Changing a nanobody against CutA

The target is the bacterial divalent-cation tolerance protein CutA: MIDVVLCNCPENVSDSLARTLVEEGLVACVNVIPGVRSYYRWEGALHVDAEHTLLMKTAPARWDAVKARIEELHPYSTPEIVRLGADQVNESYLKWVLEMTDLK

The starting nanobody, numbered sequentially along its chain, is: QLQLVESGGGLVQPGGSLRLSCEASGFTYFNFYSYWYRQAPGKQRELVAFIERRGKTGYADSVKGRFTISRDNAKNTVYLQMNSLRPEDTAIYYCAKLLIFRSLERDYWGKGTPVTVSS

All structures and binding outcomes here are computed predictions, and none has been measured.

What does R54V/I100V do to the starting nanobody?

Result: The mutant is expected to be a stronger binder and becomes the working design. The starting nanobody cannot be placed reliably on CutA, so there are no old contacts to compare. Now V54 in CDR2 rests against target E71, while V100 in CDR3 hydrogen-bonds through its backbone to target S77, including a backbone-to-backbone bond. Either change could be responsible for the gain.

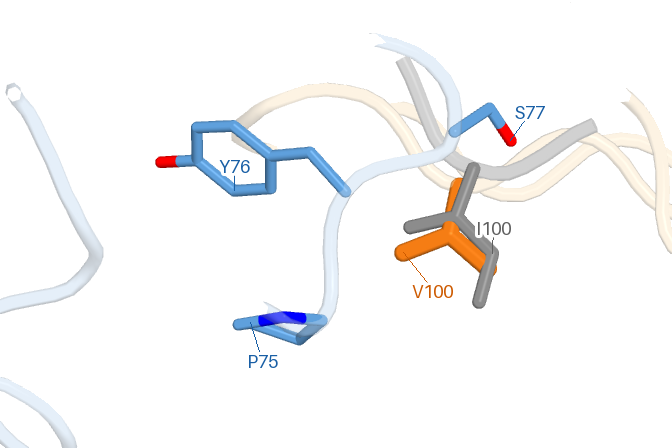
I100V beside target P75, Y76 and S77, with the old side chain gray, the new one orange and target residues blue. These views use one predicted model apiece and draw its polar contacts as dashes; only those that persist from model to model count as bonds in the text.

How does the working design respond to R53N/V54K in CDR2?

Result: It becomes less likely to bind, by the model, so both changes are dropped. Binder R53 normally hydrogen-bonds to the backbone of target E71, H74 and Y76 and lies against Y76, S77 and P79, while binder V54 touches target E71. The mutant has no dependable pose, and this pair alone cannot show which change does the harm.

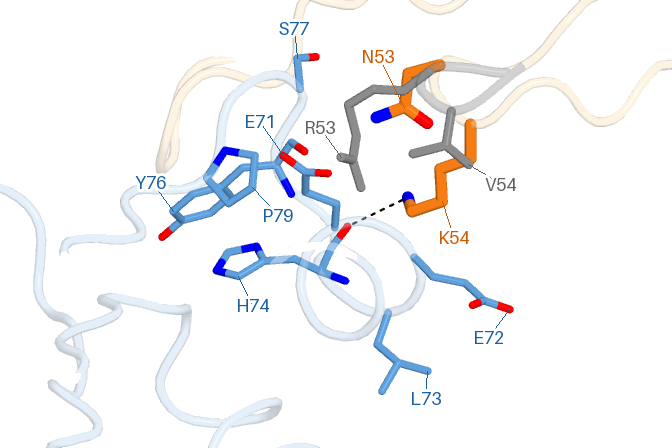
R53N/V54K near target E71, H74, Y76, S77 and P79.

What happens with R102L/S103D in CDR3?

Result: A weaker binder is expected, and the working design stays. Binder R102 forms salt bridges with target E51 and E80 and packs among Y40, D49, E51 and Y76, while binder S103 hydrogen-bonds to target D49. The mutant's placement is uncertain, but removing a positive charge and adding a negative one plausibly suits this acidic patch poorly.

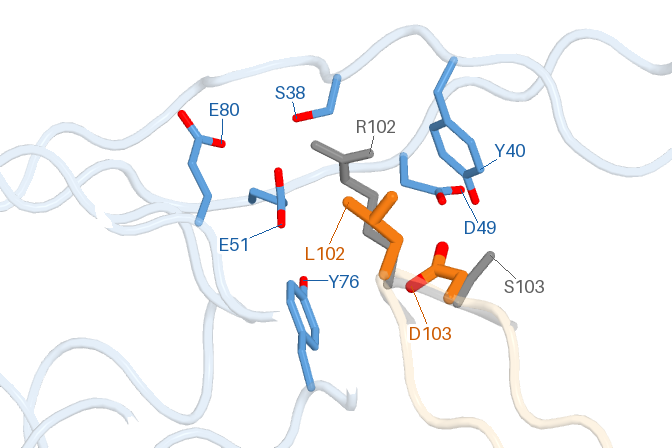
R102L/S103D among target Y40, D49, E51, Y76 and E80.

What about N31T in CDR1?

Result: This mutant is far less likely to bind, by the model, and is set aside. Binder N31 makes a backbone hydrogen bond to target S77, and with threonine no convincing complex emerges. Threonine has the same backbone groups, so the contact alone does not explain the loss. Its branched side chain may alter the loop's shape.

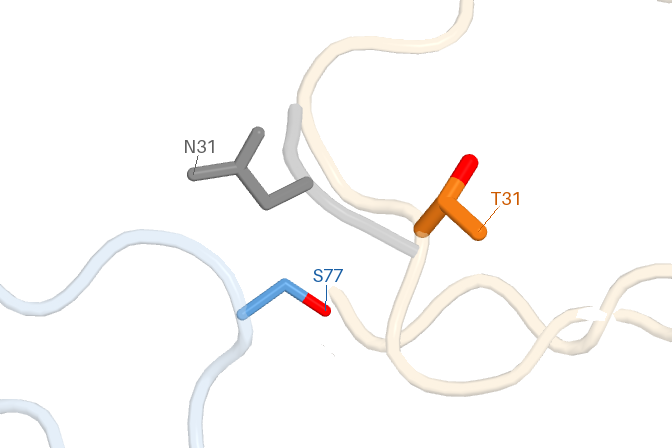
N31T next to target S77.

How do two aromatic residues in CDR3, L99F/R102Y, fare?

Result: The mutant is expected to bind about as well as the working design and is not adopted. F99 keeps leucine's contact with target W42 and adds S77. Y102 lies against target S38, Y40, D49 and E51, giving up the salt bridges and the Y76 contact, and binder F101 loses touch with target Y40. A broad, flat side chain may partly stand in for arginine, or F99 may offset a loss.

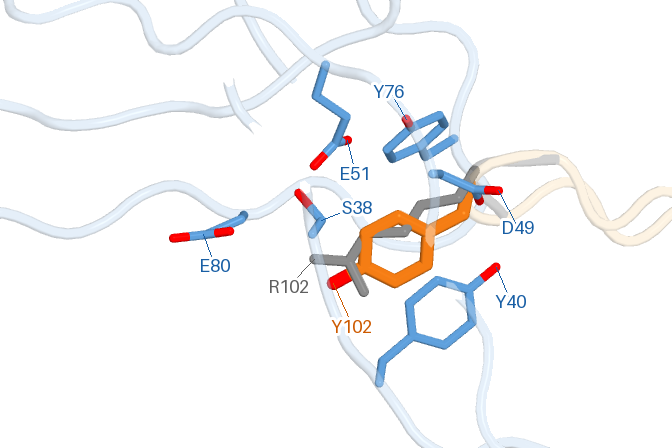
R102Y among target S38, Y40, D49, E51, Y76 and E80.

What does R102N do on its own?

Result: A much weaker binder is expected, so R102 stays. With asparagine, the model cannot settle on a pose. This short, neutral side chain probably can neither reach target E51 and E80 nor cover Y40 and Y76 as arginine does.

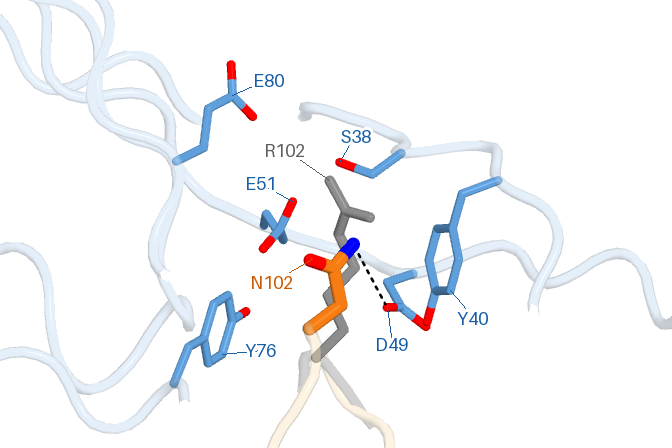
R102N with target Y40, D49, E51, Y76 and E80.

What comes of Y33F/L104I, in CDR1 and CDR3?

Result: The mutant is more likely to bind, by the model, and becomes the working design. Where L104 touches target W42, I104 touches both Y40 and W42. Binder position 33 has no consistent contact before or after. Elsewhere, binder F30 gains target S77 and binder F27 loses target W42. Isoleucine may fit the two aromatic rings better, though an indirect contribution from F33 cannot be excluded.

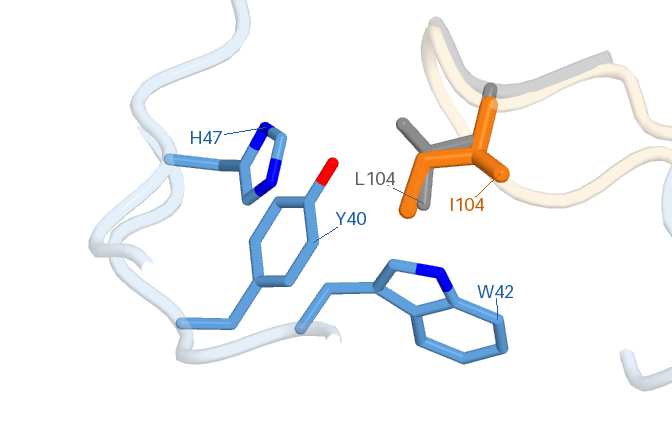
L104I beside target Y40, W42 and H47.

What follows from exchanging one positive residue for another in CDR3, R106K?

Result: Predicted binding is essentially unchanged, and the working design keeps R106. Lysine preserves the salt bridge with target E43, and binder F27 regains contact with target W42. Nothing particular to arginine seems needed here.

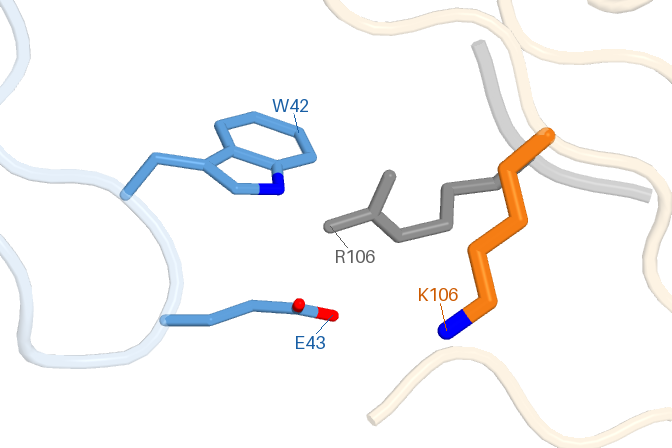
R106K near target W42 and E43.

How does R102Q compare with the working design?

Result: By the model, it is far less likely to bind, and it is discarded. Glutamine is longer than asparagine, yet it too yields no reliable pose. It lacks arginine's charge for target E51 and E80 and offers less flat surface than arginine or tyrosine, which may explain the loss.

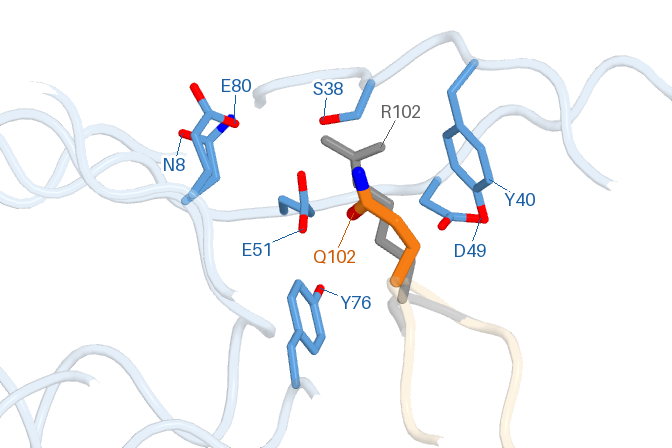
R102Q among target N8, Y40, E51, Y76 and E80.

What is the effect of S103Y/R106H in CDR3?

Result: The mutant is expected to be a much weaker binder, and neither change is kept. It replaces the serine that hydrogen-bonds to target D49 and the arginine that pairs with target E43, and its own contacts cannot be assigned with confidence. Crowding by tyrosine and loss of the salt bridge are both candidates, which this mutant alone cannot separate.

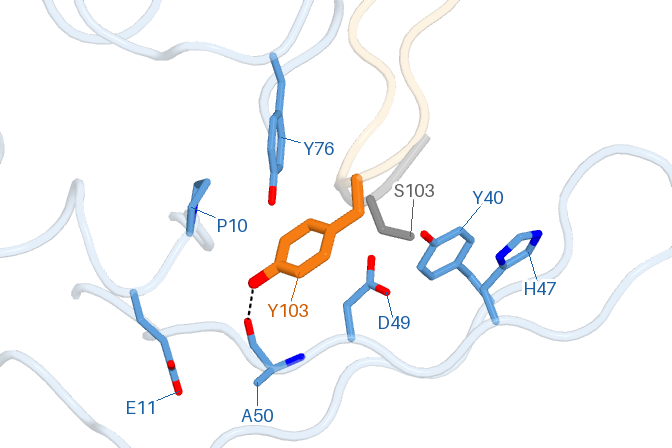
S103Y near target Y40, H47, D49 and A50.

What if the charge at binder position 102 is reversed, with R102E?

Result: Binding is far less likely, by the model, and arginine is retained. No trustworthy pose is found. In arginine's place, glutamate would face target D49, E51 and E80, presumably turning attraction into repulsion.

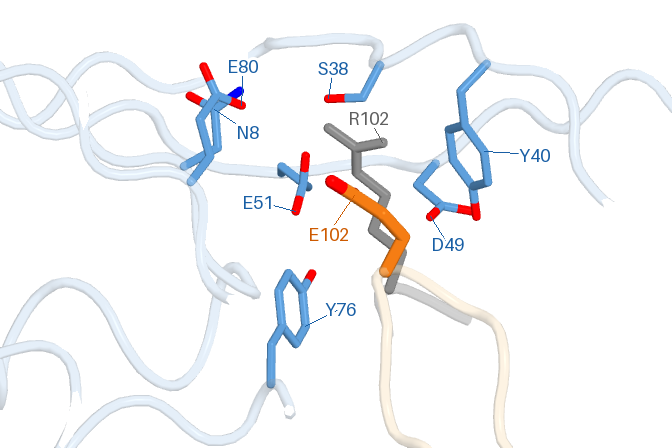
R102E with target Y40, D49, E51, Y76 and E80.

How does F30S/R106K turn out?

Result: A far weaker binder is expected, and the working design stands. Binder F30 in CDR1 lies against target W42, S77 and T78, whereas the mutant has no well-defined position on CutA. Since R106K alone makes little difference, F30S is the likely cause. Serine is probably too small and polar to cover the tryptophan.

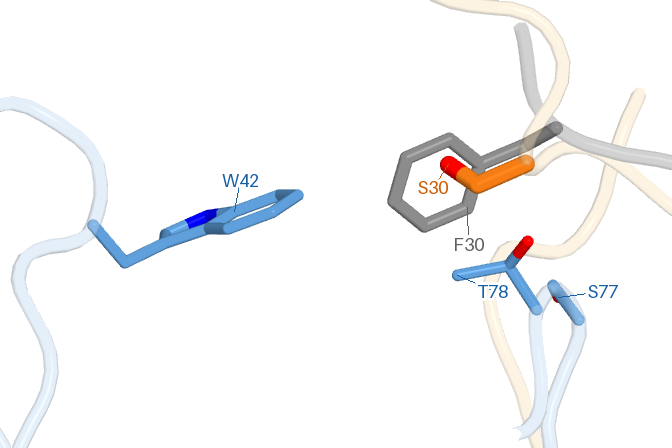
F30S, overlaid on the working design's pose, beside target W42, S77 and T78.

What does an acidic residue in CDR1, N31E, bring?

Result: The mutant is much less likely to bind, by the model, so N31 remains. In the current working design N31 only grazes target S77, and the mutant cannot be placed reliably. So light a contact does not explain so large a loss. Together with N31T, it suggests that asparagine helps shape the loop.

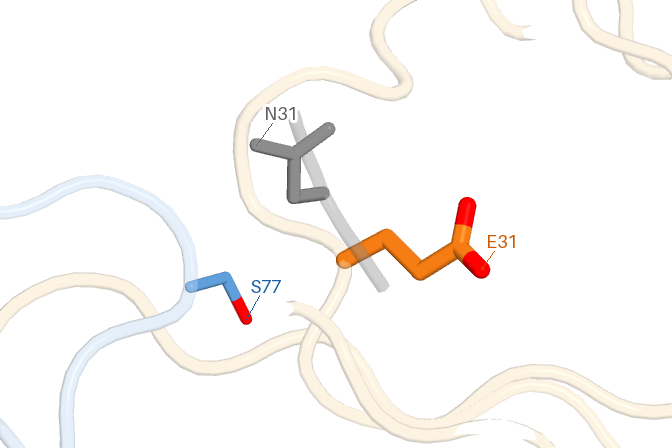
N31E, overlaid on the working design's pose, next to target S77.

And R106H by itself?

Result: It is about as likely to bind as the working design, by the model, and is not carried forward. Histidine loses the salt bridge to target E43 and makes no lasting contact, while binder F27 again touches target W42. That salt bridge therefore appears dispensable, which points to S103Y as the damaging half of S103Y/R106H.

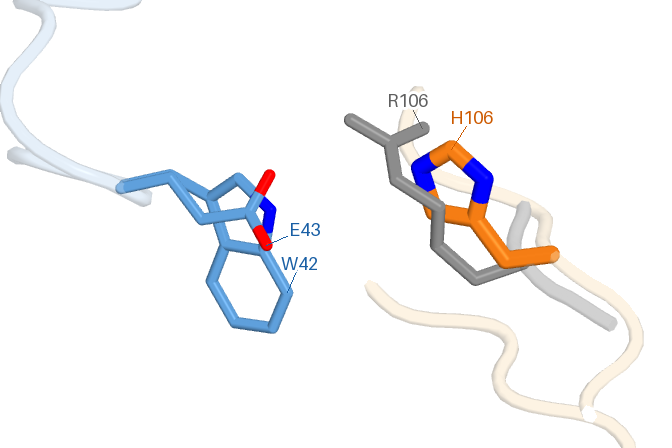
R106H near target W42 and E43.

What happens when R53N is made alone?

Result: The mutant is expected to be a stronger binder and is the new working design. Arginine's hydrogen bonds to the backbone of target H74 and Y76 give way to asparagine's bond to the backbone of S77. Binder N31 gains a backbone hydrogen bond to target T78, binder F33 meets target S77, and binder V100 meets target Y76, although binder F30 leaves target S77. The shorter side chain may let the loops sit closer. This also casts suspicion on V54K in R53N/V54K, though that pair belongs to an earlier working design.

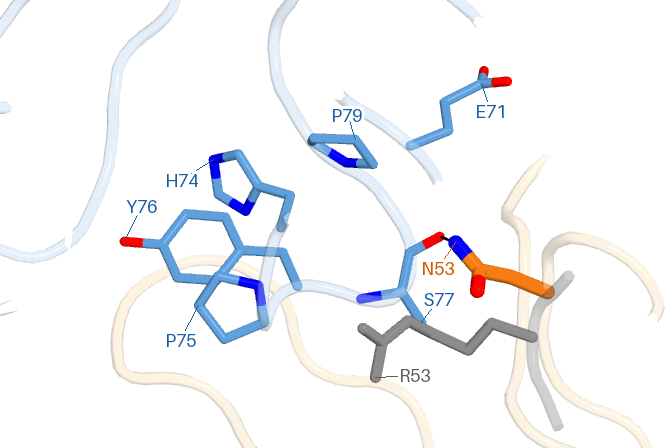
R53N along target H74, P75, Y76, S77 and P79.

Where does F30L in CDR1 lead?

Result: Binding becomes more likely, by the model, and the working design takes on L30. Leucine keeps the contact with target W42 and gives up T78, while binder F101 comes against target Y40. Set beside F30S, this suggests that the position needs a hydrophobic side chain but not a ring, and leucine may leave CDR3 more room to settle.

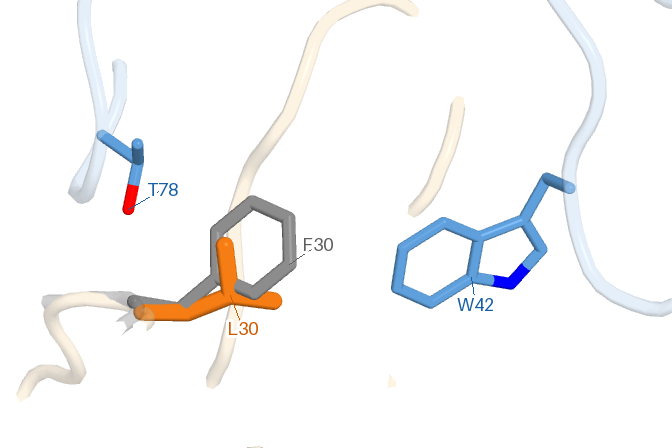
F30L beside target W42 and T78.

What does V54A in CDR2 do?

Result: The mutant is expected to be a much weaker binder, so valine stays. V54 touches both E71 and E72 on a target helix, while alanine reaches only E72. Glutamate has a nonpolar stretch below its charged tip, and valine's extra methyl groups probably supply useful packing there.

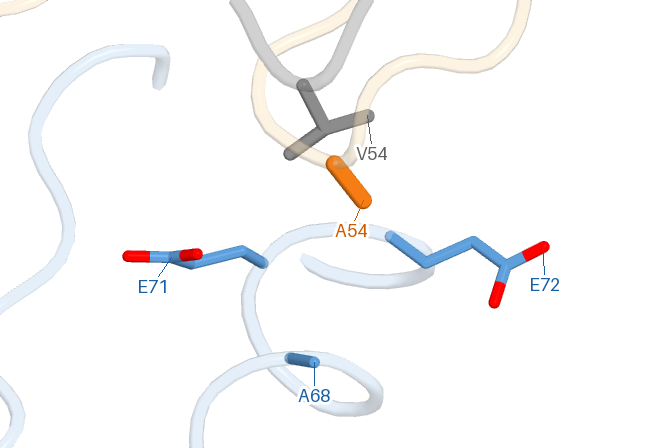
V54A facing target A68, E71 and E72.

How does L98S/S103W in CDR3 fare?

Result: By the model, it is far less likely to bind, and it is left behind. Binder position 98 only brushes target S77 with either residue. W103 keeps the backbone hydrogen bond to target D49 and leans on that residue, but loses serine's side-chain hydrogen bonds to Y40 and D49. That fits the apparent cost of S103Y, though L98S might also disturb the loop from within.

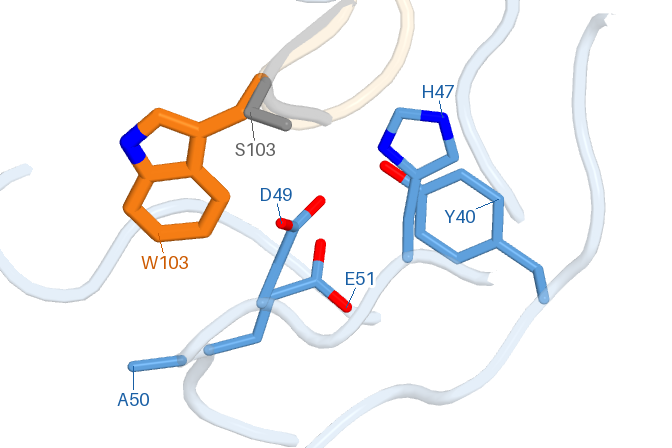
S103W near target Y40, H47, D49 and E51.

What is the outcome of F33Y/N53K, in CDR1 and CDR2?

Result: A weaker binder is expected, and the working design is unchanged. Y33 still touches target S77 and adds a hydrogen bond to the backbone of P75. K53 trades asparagine's bond to the target S77 backbone for bonds to the backbone of E71, H74 and Y76, much like the earlier arginine. Added hydrogen bonds thus need not improve a prediction. A long residue at 53 may hold the loops in a poorer position, but the two changes are not tested separately here.

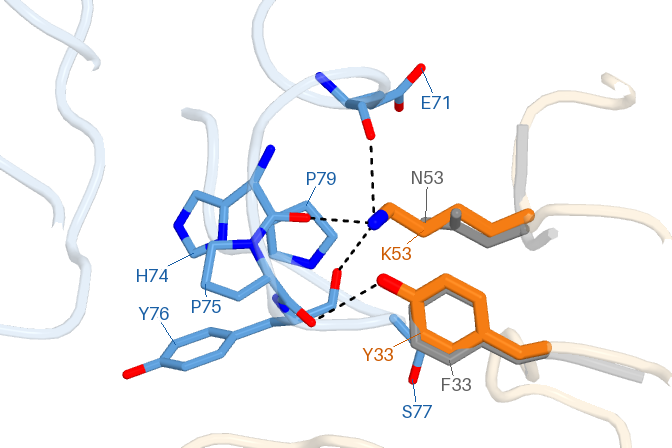
F33Y/N53K along target E71, H74, P75, Y76 and S77.

The best design overall carries F30L/Y33F/R53N/R54V/I100V/L104I. It is expected to be a far stronger binder than the starting nanobody, and its interface is predicted with moderate confidence.

Its sequence is: QLQLVESGGGLVQPGGSLRLSCEASGFTYLNFFSYWYRQAPGKQRELVAFIENVGKTGYADSVKGRFTISRDNAKNTVYLQMNSLRPEDTAIYYCAKLLVFRSIERDYWGKGTPVTVSS

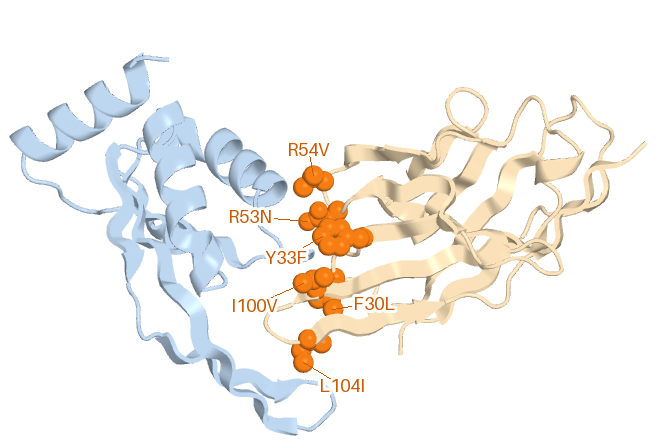
The whole final complex, with CutA pale blue, the nanobody pale orange and side chains that differ from the start as orange spheres.

What, then, does CutA want from a binder?

In CDR3, the predictions favor arginine at 102, pairing with target E51 and E80 and lying against Y40 and Y76. Only tyrosine, accompanied by L99F, holds level there. They favor a small hydrogen-bonding serine at 103 for target Y40 and D49, and hydrophobic cover for target W42 and Y40 from binder L30, L99, F101 and I104. Target S77 and T78 are held by hydrogen bonds from binder N31, N53 and the V100 backbone, with binder F33 alongside, and valine at 54 suits the target helix at E71 and E72. Binder position 106 is permissive, accepting lysine or histidine.

The predictions disfavor amide or acidic side chains at binder position 102, threonine or glutamate at 31, serine at 30, alanine at 54 and a return to arginine at 53. With less certainty, because the evidence comes from paired changes, they also argue against bulky aromatics at 103 and lysine at 53 or 54.